Antibody Fv variants against a bacterial acyltransferase

The target was 1-acyl-sn-glycerol-3-phosphate acyltransferase, an enzyme of phospholipid synthesis, from the bacterial candidate phyla. Its sequence was: MLYAILKVPAVAFMRLWLGLRVTGLEHVPATGPALIVSNHQSILDPPLIGGATPRQIFFLAKAELFRIPLFGRLIRALHARPVRREGSDPSALKTAARLLEEGKALLVFPEGTRSIDGRLGEAKPGIGMLAVVSGAPVIPAYISGTLESLPKGAIRPRRSQVSVRFGPALHFKALTGERRKERYRDAANEMMRAITQLKEQNDRQHR

The site comprised two helical stretches and the loops around them. The starting Fv was: VH: QVQLQESGPGLVKPSETLSLTCTVSGFSVNNNYWHWVRQAPGKGLEWLGVIFGGGSTWYNTPFTSRLTISVDTSKNQFSLKLSSVTAADTAVYYCARLPYSNPDHWGQGTLVTVSS VL: EIVLTQSPDFQSVTPKEKVTITCRASQSDDFSLHWYQQKPDQSPKLLIKHASTLESGIPSRFSGSGSGTDFTLTINSLEAEDAATYYCQQHLMTYTTFGQGTKLEIK

Predicted starting complex, target first:
Amino acid sequence: MLYAILKVPAVAFMRLWLGLRVTGLEHVPATGPALIVSNHQSILDPPLIGGATPRQIFFLAKAELFRIPLFGRLIRALHARPVRREGSDPSALKTAARLLEEGKALLVFPEGTRSIDGRLGEAKPGIGMLAVVSGAPVIPAYISGTLESLPKGAIRPRRSQVSVRFGPALHFKALTGERRKERYRDAANEMMRAITQLKEQNDRQHR
Amino acid sequence: QVQLQESGPGLVKPSETLSLTCTVSGFSVNNNYWHWVRQAPGKGLEWLGVIFGGGSTWYNTPFTSRLTISVDTSKNQFSLKLSSVTAADTAVYYCARLPYSNPDHWGQGTLVTVSS
Amino acid sequence: EIVLTQSPDFQSVTPKEKVTITCRASQSDDFSLHWYQQKPDQSPKLLIKHASTLESGIPSRFSGSGSGTDFTLTINSLEAEDAATYYCQQHLMTYTTFGQGTKLEIK
Repeated sequence: MLYAILKVPAVAFMRLWLGLRVTGLEHVPATGPALIVSNHQSILDPPLIGGATPRQIFFLAKAELFRIPLFGRLIRALHARPVRREGSDPSALKTAARLLEEGKALLVFPEGTRSIDGRLGEAKPGIGMLAVVSGAPVIPAYISGTLESLPKGAIRPRRSQVSVRFGPALHFKALTGERRKERYRDAANEMMRAITQLKEQNDRQHR
Repeated sequence: QVQLQESGPGLVKPSETLSLTCTVSGFSVNNNYWHWVRQAPGKGLEWLGVIFGGGSTWYNTPFTSRLTISVDTSKNQFSLKLSSVTAADTAVYYCARLPYSNPDHWGQGTLVTVSS
Repeated sequence: EIVLTQSPDFQSVTPKEKVTITCRASQSDDFSLHWYQQKPDQSPKLLIKHASTLESGIPSRFSGSGSGTDFTLTINSLEAEDAATYYCQQHLMTYTTFGQGTKLEIK
């Protein structure tokens, strides 16, 4: 499988050039649906999560990228799936739900976009809906160092020390008496709190 | 082609455990959501619960104390156990793959009668 | 608990008439209300998914509409073979509930 073949040299590059360090890997389930939720600072973030875990990780990418000859085929083979960015994109949620229904590990960025300054933004409610509807464990993750390695506009990674920190799984029940939209919003907020806690842990350990 | 087939005793005595097995063919029981639904004679459909092939289960609230759903990956089967049955548990029991994205698949159903 | 209430419970109808069945959810559903047909001694058959999407192989006389808490199944020109019980379903991958059903008979 092309994903597995390309992963070996990619992981070697990440460990040697980017200094990749991974903590909390025990929190990532080996099988079954999983929703990995992470901050997003760089185009390096999906390959870093994929390289940090033994599981094959699916992620969503802009539909425009899939129209580029050969590159579109490559990223699809690396488990990228196309989405449109217009408004609340129902196709993105439908694609994500299908991947979770198929038992895949799916990487999502609750903020929906890369952070310009490295700060955590507000979560989009659709991520909360995915967690509640699917029943998949939600694995919070915090990525640091990728903004320094590949700043916006750069095409070559710089040497840096990058890290990925996974936290304990979050579980969301669908069957309470609460209003569903409030439930989805509360789930998304809990995910962001978990990512924030991982950021605080990371900042304390790297002082 | 995906096929689901229920099997098990058609008659169960009150207070005993109702036990059914669903055999899945044409598709792996792993990495899928597998449901049990029942229908009392002349009544509507009632969802009992679901198992994801790795063993995670979600049960409908009235059944949480009596219902156990399990999976046997070596036989490509999943099973239902409903304890302490009464006449109210007489129904046709269906196993199903209920789609979000994929076509639905239902077994043919099996009538289980609870009677002395 | 999510409750789906269908209306009517029963209707006797003449072939070629338009039939409307409603489903009201106790809570808003953003994602997955489906419609099933069940004939006597048969397993349920999916007709409409996601409120309005016709399942492959289902005649175009069936349609679905609605959002939020109010949903409708419409049969535009009833055929004799459409005599059955119809259920709405709210499906989340880890939870499902069904309406009580609507029985249609042919006069």

The helical stretches spanned target Leu93 to Glu102 and Met129 to Ser134, with loops around Pro33, Gly135 and Thr176. Numbering is sequential along each chain. Antibody residues are marked heavy or light, and unmarked residues belong to the target. All structures and binding effects were computed, and none was measured. Each round was compared with the parent, the best design up to that point.

Round 1 changed heavy Tyr33 to Trp in CDR-H1. The tyrosine had rested against target Glu101 and hydrogen-bonded to the Ser134 backbone. The variant's predicted interaction lost strength against the parent, which was kept. Tryptophan bonded to the Glu101 backbone instead, and light Met93 lost contact with Val133. The larger ring probably could not reproduce the placement of the tyrosine hydroxyl.

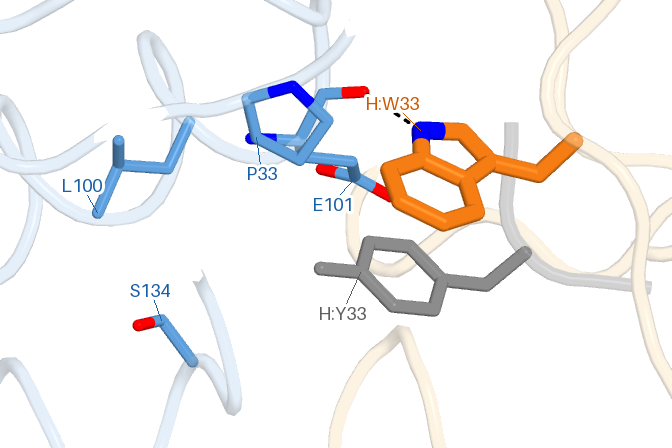
Heavy Tyr33 to Trp, with the old side chain gray, the new one orange, and target Pro33, Leu100, Glu101 and Ser134 blue. Each close-up shows one of several predicted models, with close polar atoms joined by dashes; some don't hold up in repeat predictions, and the text doesn't count them.

Round 2 combined heavy Tyr100 to Phe and heavy Asn102 to Thr in CDR-H3 with light Thr96 to Pro in CDR-L3. The tyrosine had contacted Ala97 and bonded through its backbone to Glu101, which the asparagine only grazed. The threonine had no consistent contact. On this prediction, the substitutions would make binding far weaker, and they were dropped. The variant could not be placed reliably, leaving the cause unresolved.

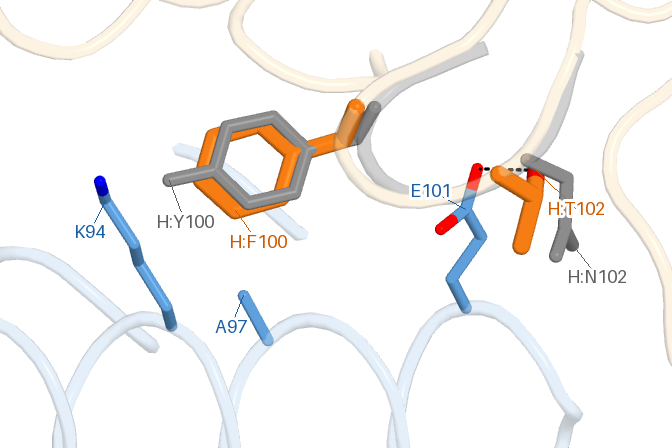
Heavy Tyr100 to Phe and heavy Asn102 to Thr, with target Lys94, Ala97 and Glu101.

Round 3 changed heavy Phe52 to Gly, heavy Leu98 to Ala and light Leu92 to Met. The CDR-H2 phenylalanine had covered Gly32, Pro33 and Gly103, heavy Leu98 had brushed Glu101, and light Leu92 had met Val133 and Arg180. The computed verdict for binding was severe impairment, so the parent stayed. No dependable pose emerged. Removing hydrophobic bulk may have cost both contact and loop support.

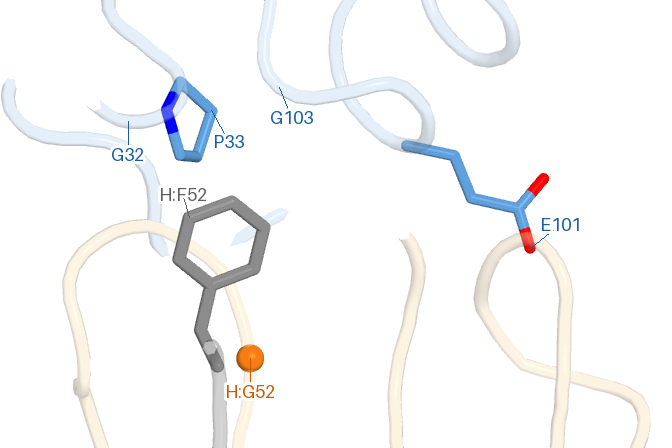
Heavy Phe52 to Gly, laid onto the parent's pose, with target Gly32, Pro33 and Gly103.

Round 4 changed heavy Leu98 to Thr, heavy Ser101 to Gly and light Tyr95 to Arg. The serine had contacted Arg98 and hydrogen-bonded to Glu101, while the leucine and tyrosine had skimmed Glu101 and Leu175, respectively. The modelled interaction lost much of the parent's strength, and the set was discarded. Its placement was too uncertain for contacts to explain the loss.

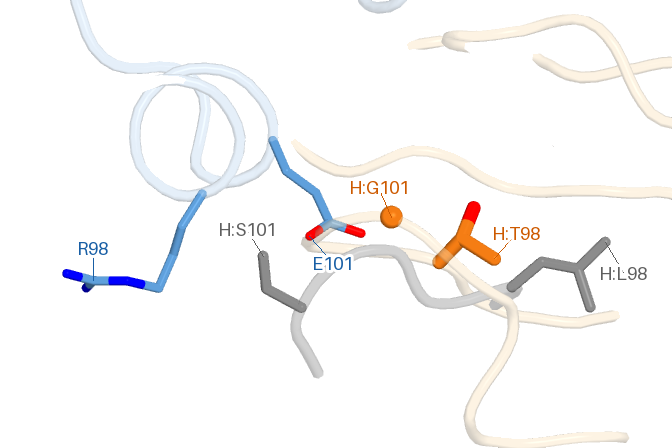
Heavy Ser101 to Gly and heavy Leu98 to Thr, laid onto the parent's pose, with target Arg98 and Glu101.

Round 5 changed heavy Trp58 to Asn in CDR-H2, where the indole had lain against Gly135. The prediction was for stronger binding, and the variant became the parent. Asparagine only grazed Ala174, but heavy Phe52 traded its Pro33 contact for Gly135. Removing the bulky ring may have let its neighbor settle against this target loop.

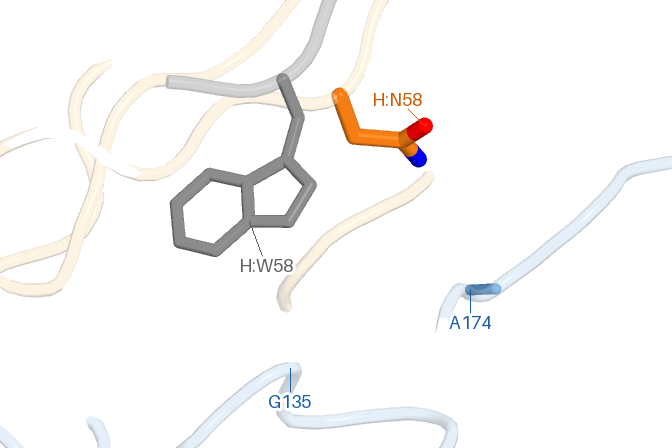
Heavy Trp58 to Asn, with target Gly135 and Ala174.

Round 6 changed heavy Asn31 to Gly, heavy Pro99 to Glu and heavy Asn102 to Glu. Heavy Asn31 had shared a backbone hydrogen bond with Gly103, and the other two had made marginal contacts around Glu101. The predicted verdict was essentially no change, and the parent stayed. Heavy Glu102 formed a salt bridge with Arg98, but heavy Glu99 sat near the like-charged Glu101, and the Gly103 bond disappeared. Gains and losses plausibly cancelled.

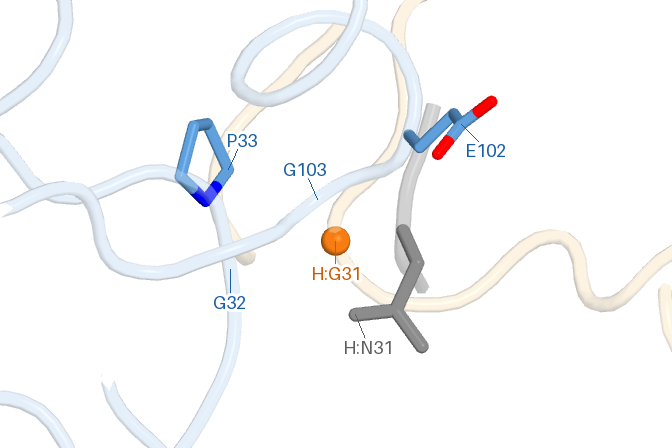
Heavy Asn31 to Gly, with target Gly32, Pro33 and Gly103.

Round 7 changed heavy Gly53 to Leu, heavy Ser101 to Tyr and light Thr94 to Ser. The glycine had skimmed Pro33, the serine had engaged Arg98 and Glu101, and the threonine had bonded to Val133 and touched Ser134. The computed interaction lost strength, and the variant was set aside. Leucine reached Gly32 and Pro33, tyrosine added Lys94 and Ala97, and light Ser94 gave up Ser134. These mostly broader contacts did not explain the decline.

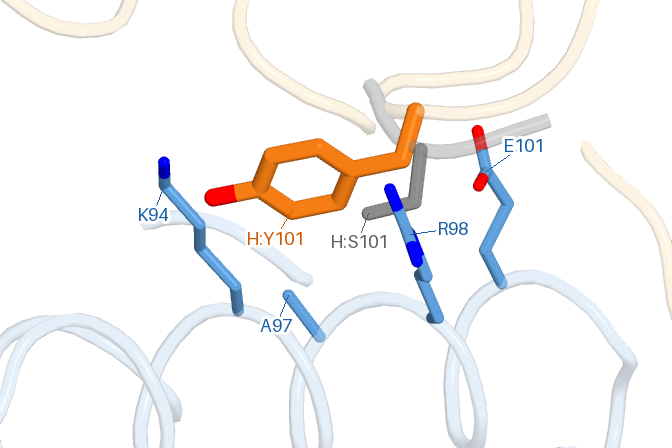
Heavy Ser101 to Tyr, with target Lys94, Ala97, Arg98 and Glu101.

Round 8 paired heavy Tyr33 to Gln with heavy Gly53 to Tyr. Heavy Tyr33 had nestled among Pro33, Glu101 and Ser134, while the glycine scarcely reached Pro33. On this prediction, binding would be far weaker, so neither was kept. The new tyrosine contacted Pro33 and bonded to the Leu100 backbone, but glutamine merely brushed Glu101. Losing the original ring and its Ser134 bond probably outweighed those gains, though neither substitution was tested alone.

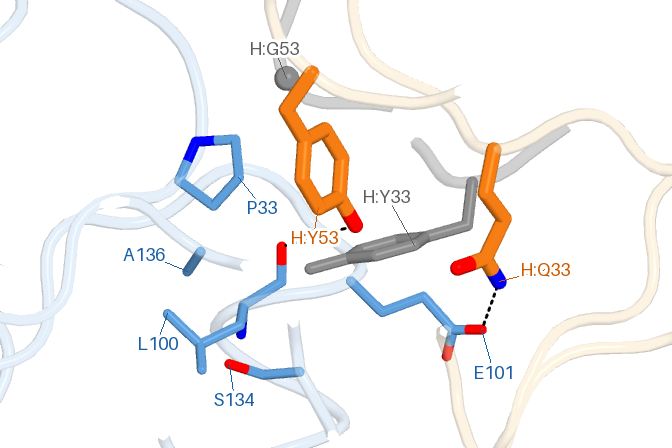
Heavy Tyr33 to Gln and heavy Gly53 to Tyr, with target Pro33, Leu100, Glu101 and Ser134.

Round 9 changed light Thr94 to Phe. The threonine had touched Ser134 and bonded to the Val133 backbone through both its own backbone and its hydroxyl. The computed verdict was a large impairment, and the parent stood. Phenylalanine kept the backbone bond and lay against Ser134 and Gly135. That nonpolar contact apparently could not replace a small hydroxyl side chain bonded to Val133.

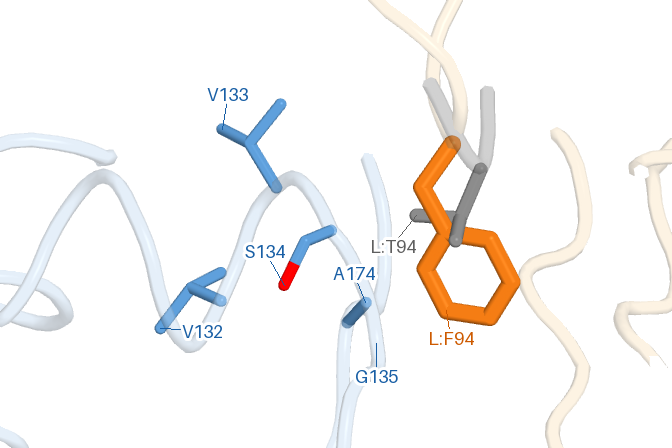
Light Thr94 to Phe, with target Val133, Ser134 and Gly135.

Round 10 changed light Asp30 to Ala, light Thr94 to Tyr and light Tyr95 to Gln. The aspartate had contacted Met129, the threonine Val133 and Ser134, and the tyrosine Thr176. The predicted interaction fell far below the parent's, and the set was dropped. Alanine kept Met129, but glutamine lost Thr176. Light Tyr94 spread across Val133 to Gly135 and Ala174 without hydrogen-bonding to Val133, a likely part of the cost.

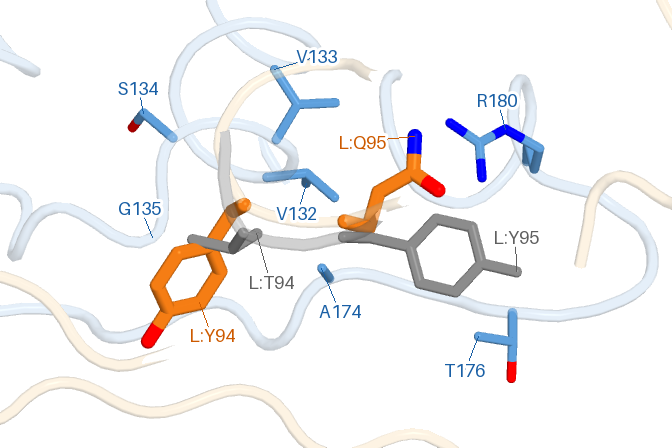
Light Thr94 to Tyr and light Tyr95 to Gln, with target Val133, Ser134, Ala174 and Thr176.

Round 11 paired heavy Phe52 to Leu with heavy Tyr100 to Ile. The phenylalanine had touched Gly135, and the tyrosine had met Ala97 while its backbone bonded to Glu101. Binding was predicted to be stronger, and both were carried forward. Leucine added Pro33 and isoleucine added packing against Glu101, although heavy Ser101 and light Met93 lost contacts. The smaller branched side chains may have fitted more closely, but their contributions were not separated.

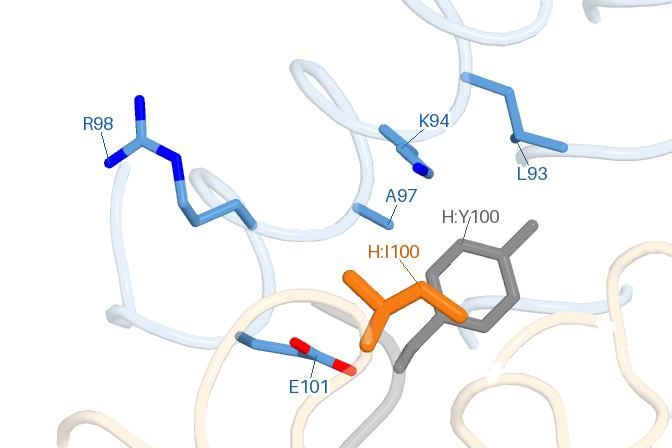
Heavy Tyr100 to Ile, with target Lys94, Ala97 and Glu101.

Round 12 changed heavy Tyr33 to Lys. The tyrosine had lain against Glu101 and Ser134, bonding to the latter's backbone. The predicted verdict was severe impairment, so tyrosine stayed. No trustworthy pose was obtained. Any attraction to Glu101 presumably failed to compensate for the missing ring and hydroxyl.

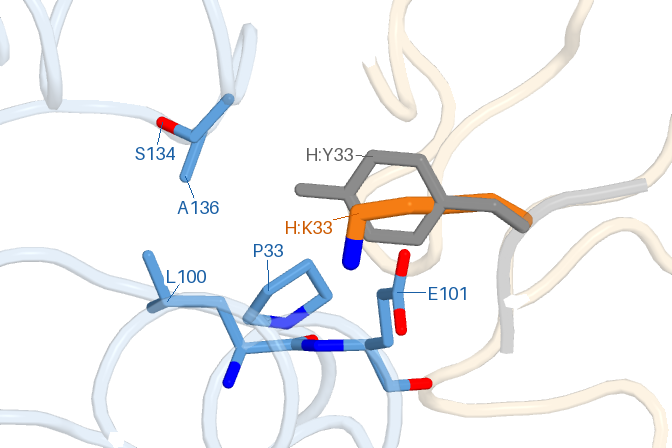
Heavy Tyr33 to Lys, laid onto the parent's pose, with target Pro33, Glu101 and Ser134.

Round 13 tested light Thr94 to Ser alone. The threonine had bonded to Val133 and pressed against it and Ser134. The modelled interaction kept roughly the strength of the parent, which was retained. Serine lost the packing but preserved the hydrogen bonds, suggesting that the hydroxyl mattered more than the methyl group.

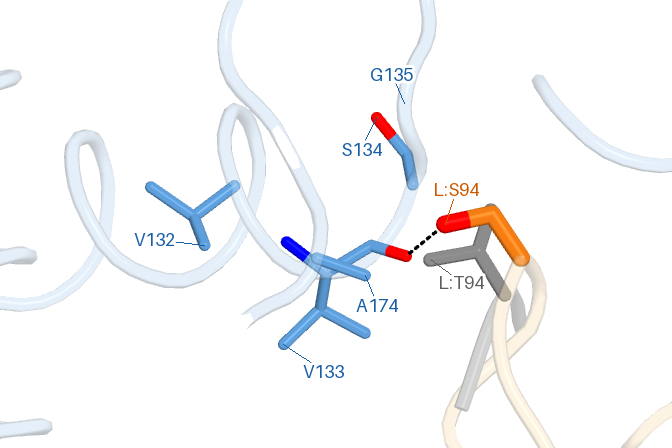
Light Thr94 to Ser, with target Val133, Ser134 and Gly135.

Round 14 changed heavy Asn32 to Gly, heavy Pro99 to Gly and heavy Ile100 to Phe. The asparagine and isoleucine had bonded through their backbones to Glu101, which the proline grazed, and the isoleucine had also touched Ala97. On this prediction, binding would be stronger, and the variant became the parent. Phenylalanine kept its backbone bond and lay along Leu93, Lys94 and Ala97. Heavy Gly32 lost its Glu101 bond, while heavy Arg97 gained one. The flexible glycines may have helped the ring reach along the helix, but credit belonged to the set.

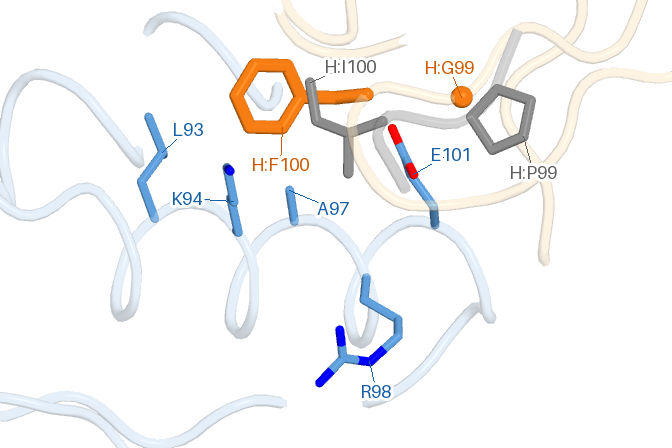
Heavy Ile100 to Phe and heavy Pro99 to Gly, with target Leu93, Lys94, Ala97 and Glu101.

Round 15 paired heavy Tyr33 to Asn with light Leu92 to Ile. The tyrosine had engaged Pro33, Glu101 and Ser134, and the leucine Val133. The computed verdict was a large impairment, and both were rejected. Isoleucine still met Val133, but asparagine made no lasting contact, and heavy Phe100 lost Leu93 and Lys94. The short amide seemed the likelier cause.

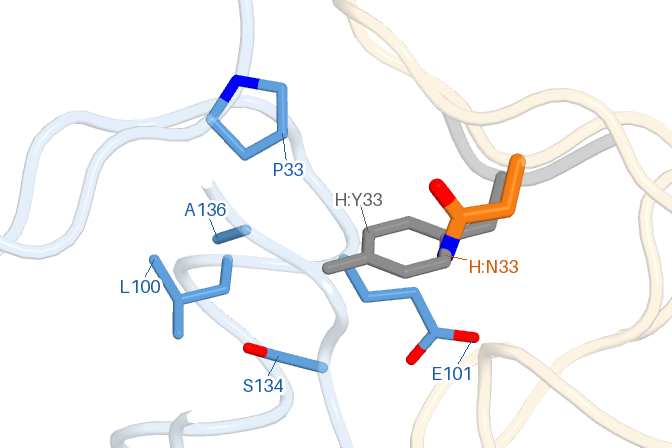
Heavy Tyr33 to Asn, with target Pro33, Glu101 and Ser134.

Round 16 changed heavy Tyr33 to Val, heavy Ser101 to Asp and heavy Asn102 to Met. The tyrosine had bridged Pro33, Glu101 and Ser134, and the other two had formed a hydrogen-bond network with Lys94, Arg98 and Glu101. The predicted interaction weakened greatly, and the parent stayed. Aspartate formed a salt bridge with Arg98 and methionine touched Glu101 and Glu102, but valine had no stable partner. Losing the tyrosine and much of the network probably outweighed the new charge pair.

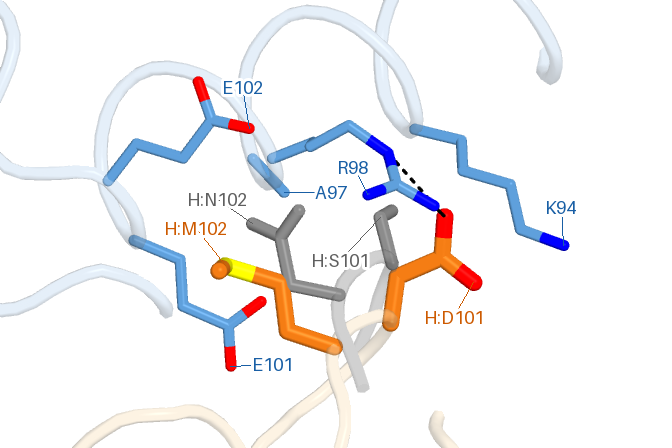
Heavy Ser101 to Asp and heavy Asn102 to Met, with target Lys94, Arg98, Glu101 and Glu102.

Round 17 paired heavy Arg97 to Asn with light Thr94 to Trp. The old residues had bonded to the backbones of Glu101 and Val133, respectively. Binding was predicted to be weaker, and neither was kept. Asparagine made no regular contact, while tryptophan lay over Ser134, Gly135 and Ala174. New light-chain bonds to Thr176 and Gly177 may have partly offset those lost at Glu101 and Val133.

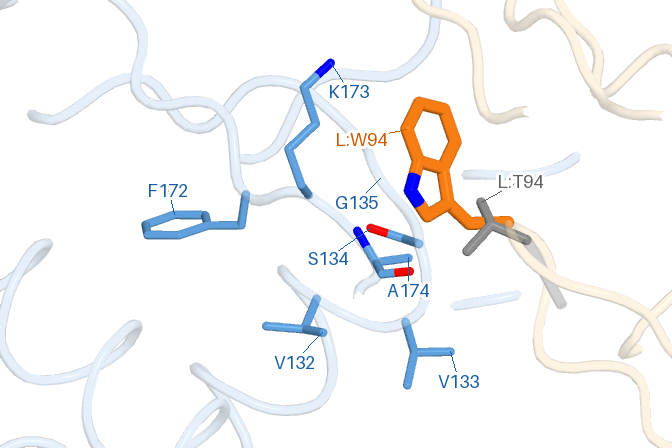
Light Thr94 to Trp, with target Val133, Ser134, Gly135 and Ala174.

The best design overall came from round 14: VH: QVQLQESGPGLVKPSETLSLTCTVSGFSVNNGYWHWVRQAPGKGLEWLGVILGGGSTNYNTPFTSRLTISVDTSKNQFSLKLSSVTAADTAVYYCARLGFSNPDHWGQGTLVTVSS VL: EIVLTQSPDFQSVTPKEKVTITCRASQSDDFSLHWYQQKPDQSPKLLIKHASTLESGIPSRFSGSGSGTDFTLTINSLEAEDAATYYCQQHLMTYTTFGQGTKLEIK

It differed from the start only in the heavy chain, by Asn32 to Gly, Phe52 to Leu, Trp58 to Asn, Pro99 to Gly and Tyr100 to Phe. Its interface was modelled with confidence, and its predicted binding was far better than the start's.

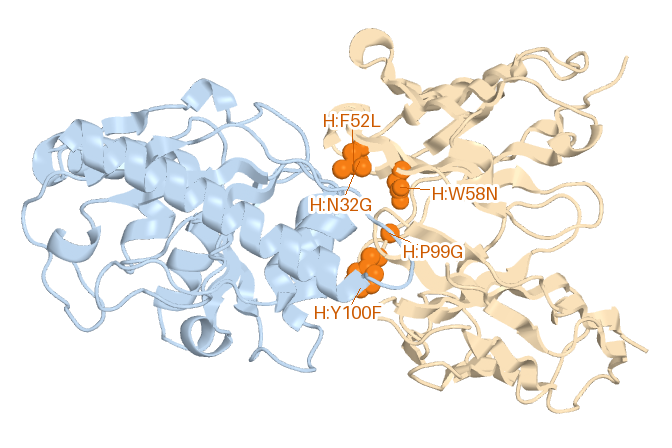
The final complex, with the target pale blue, the binder pale orange and side chains that differ from the start as orange spheres.

The predictions favored a binder that surrounded target Glu101 and hydrogen-bonded to the backbone at Val133 and Ser134. Heavy position 33 called for tyrosine, since every variant replacing it fared worse, and light position 94 for the small hydroxyl side chain of threonine or serine. Along the Leu93 to Glu102 helix, the preferred arrangement was hydrophobic heavy Phe100, accompanied by heavy Gly32 and heavy Gly99, with hydrogen bonds from heavy Arg97, heavy Ser101 and heavy Asn102. Heavy Leu52 and a compact heavy Asn58 suited the region around Gly135, while light Leu92 and light Met93 supplied nonpolar contact at Val133. The predictions argued against aromatics at light position 94, and against seeking extra packing or an Arg98 salt bridge at the expense of existing hydrogen bonds.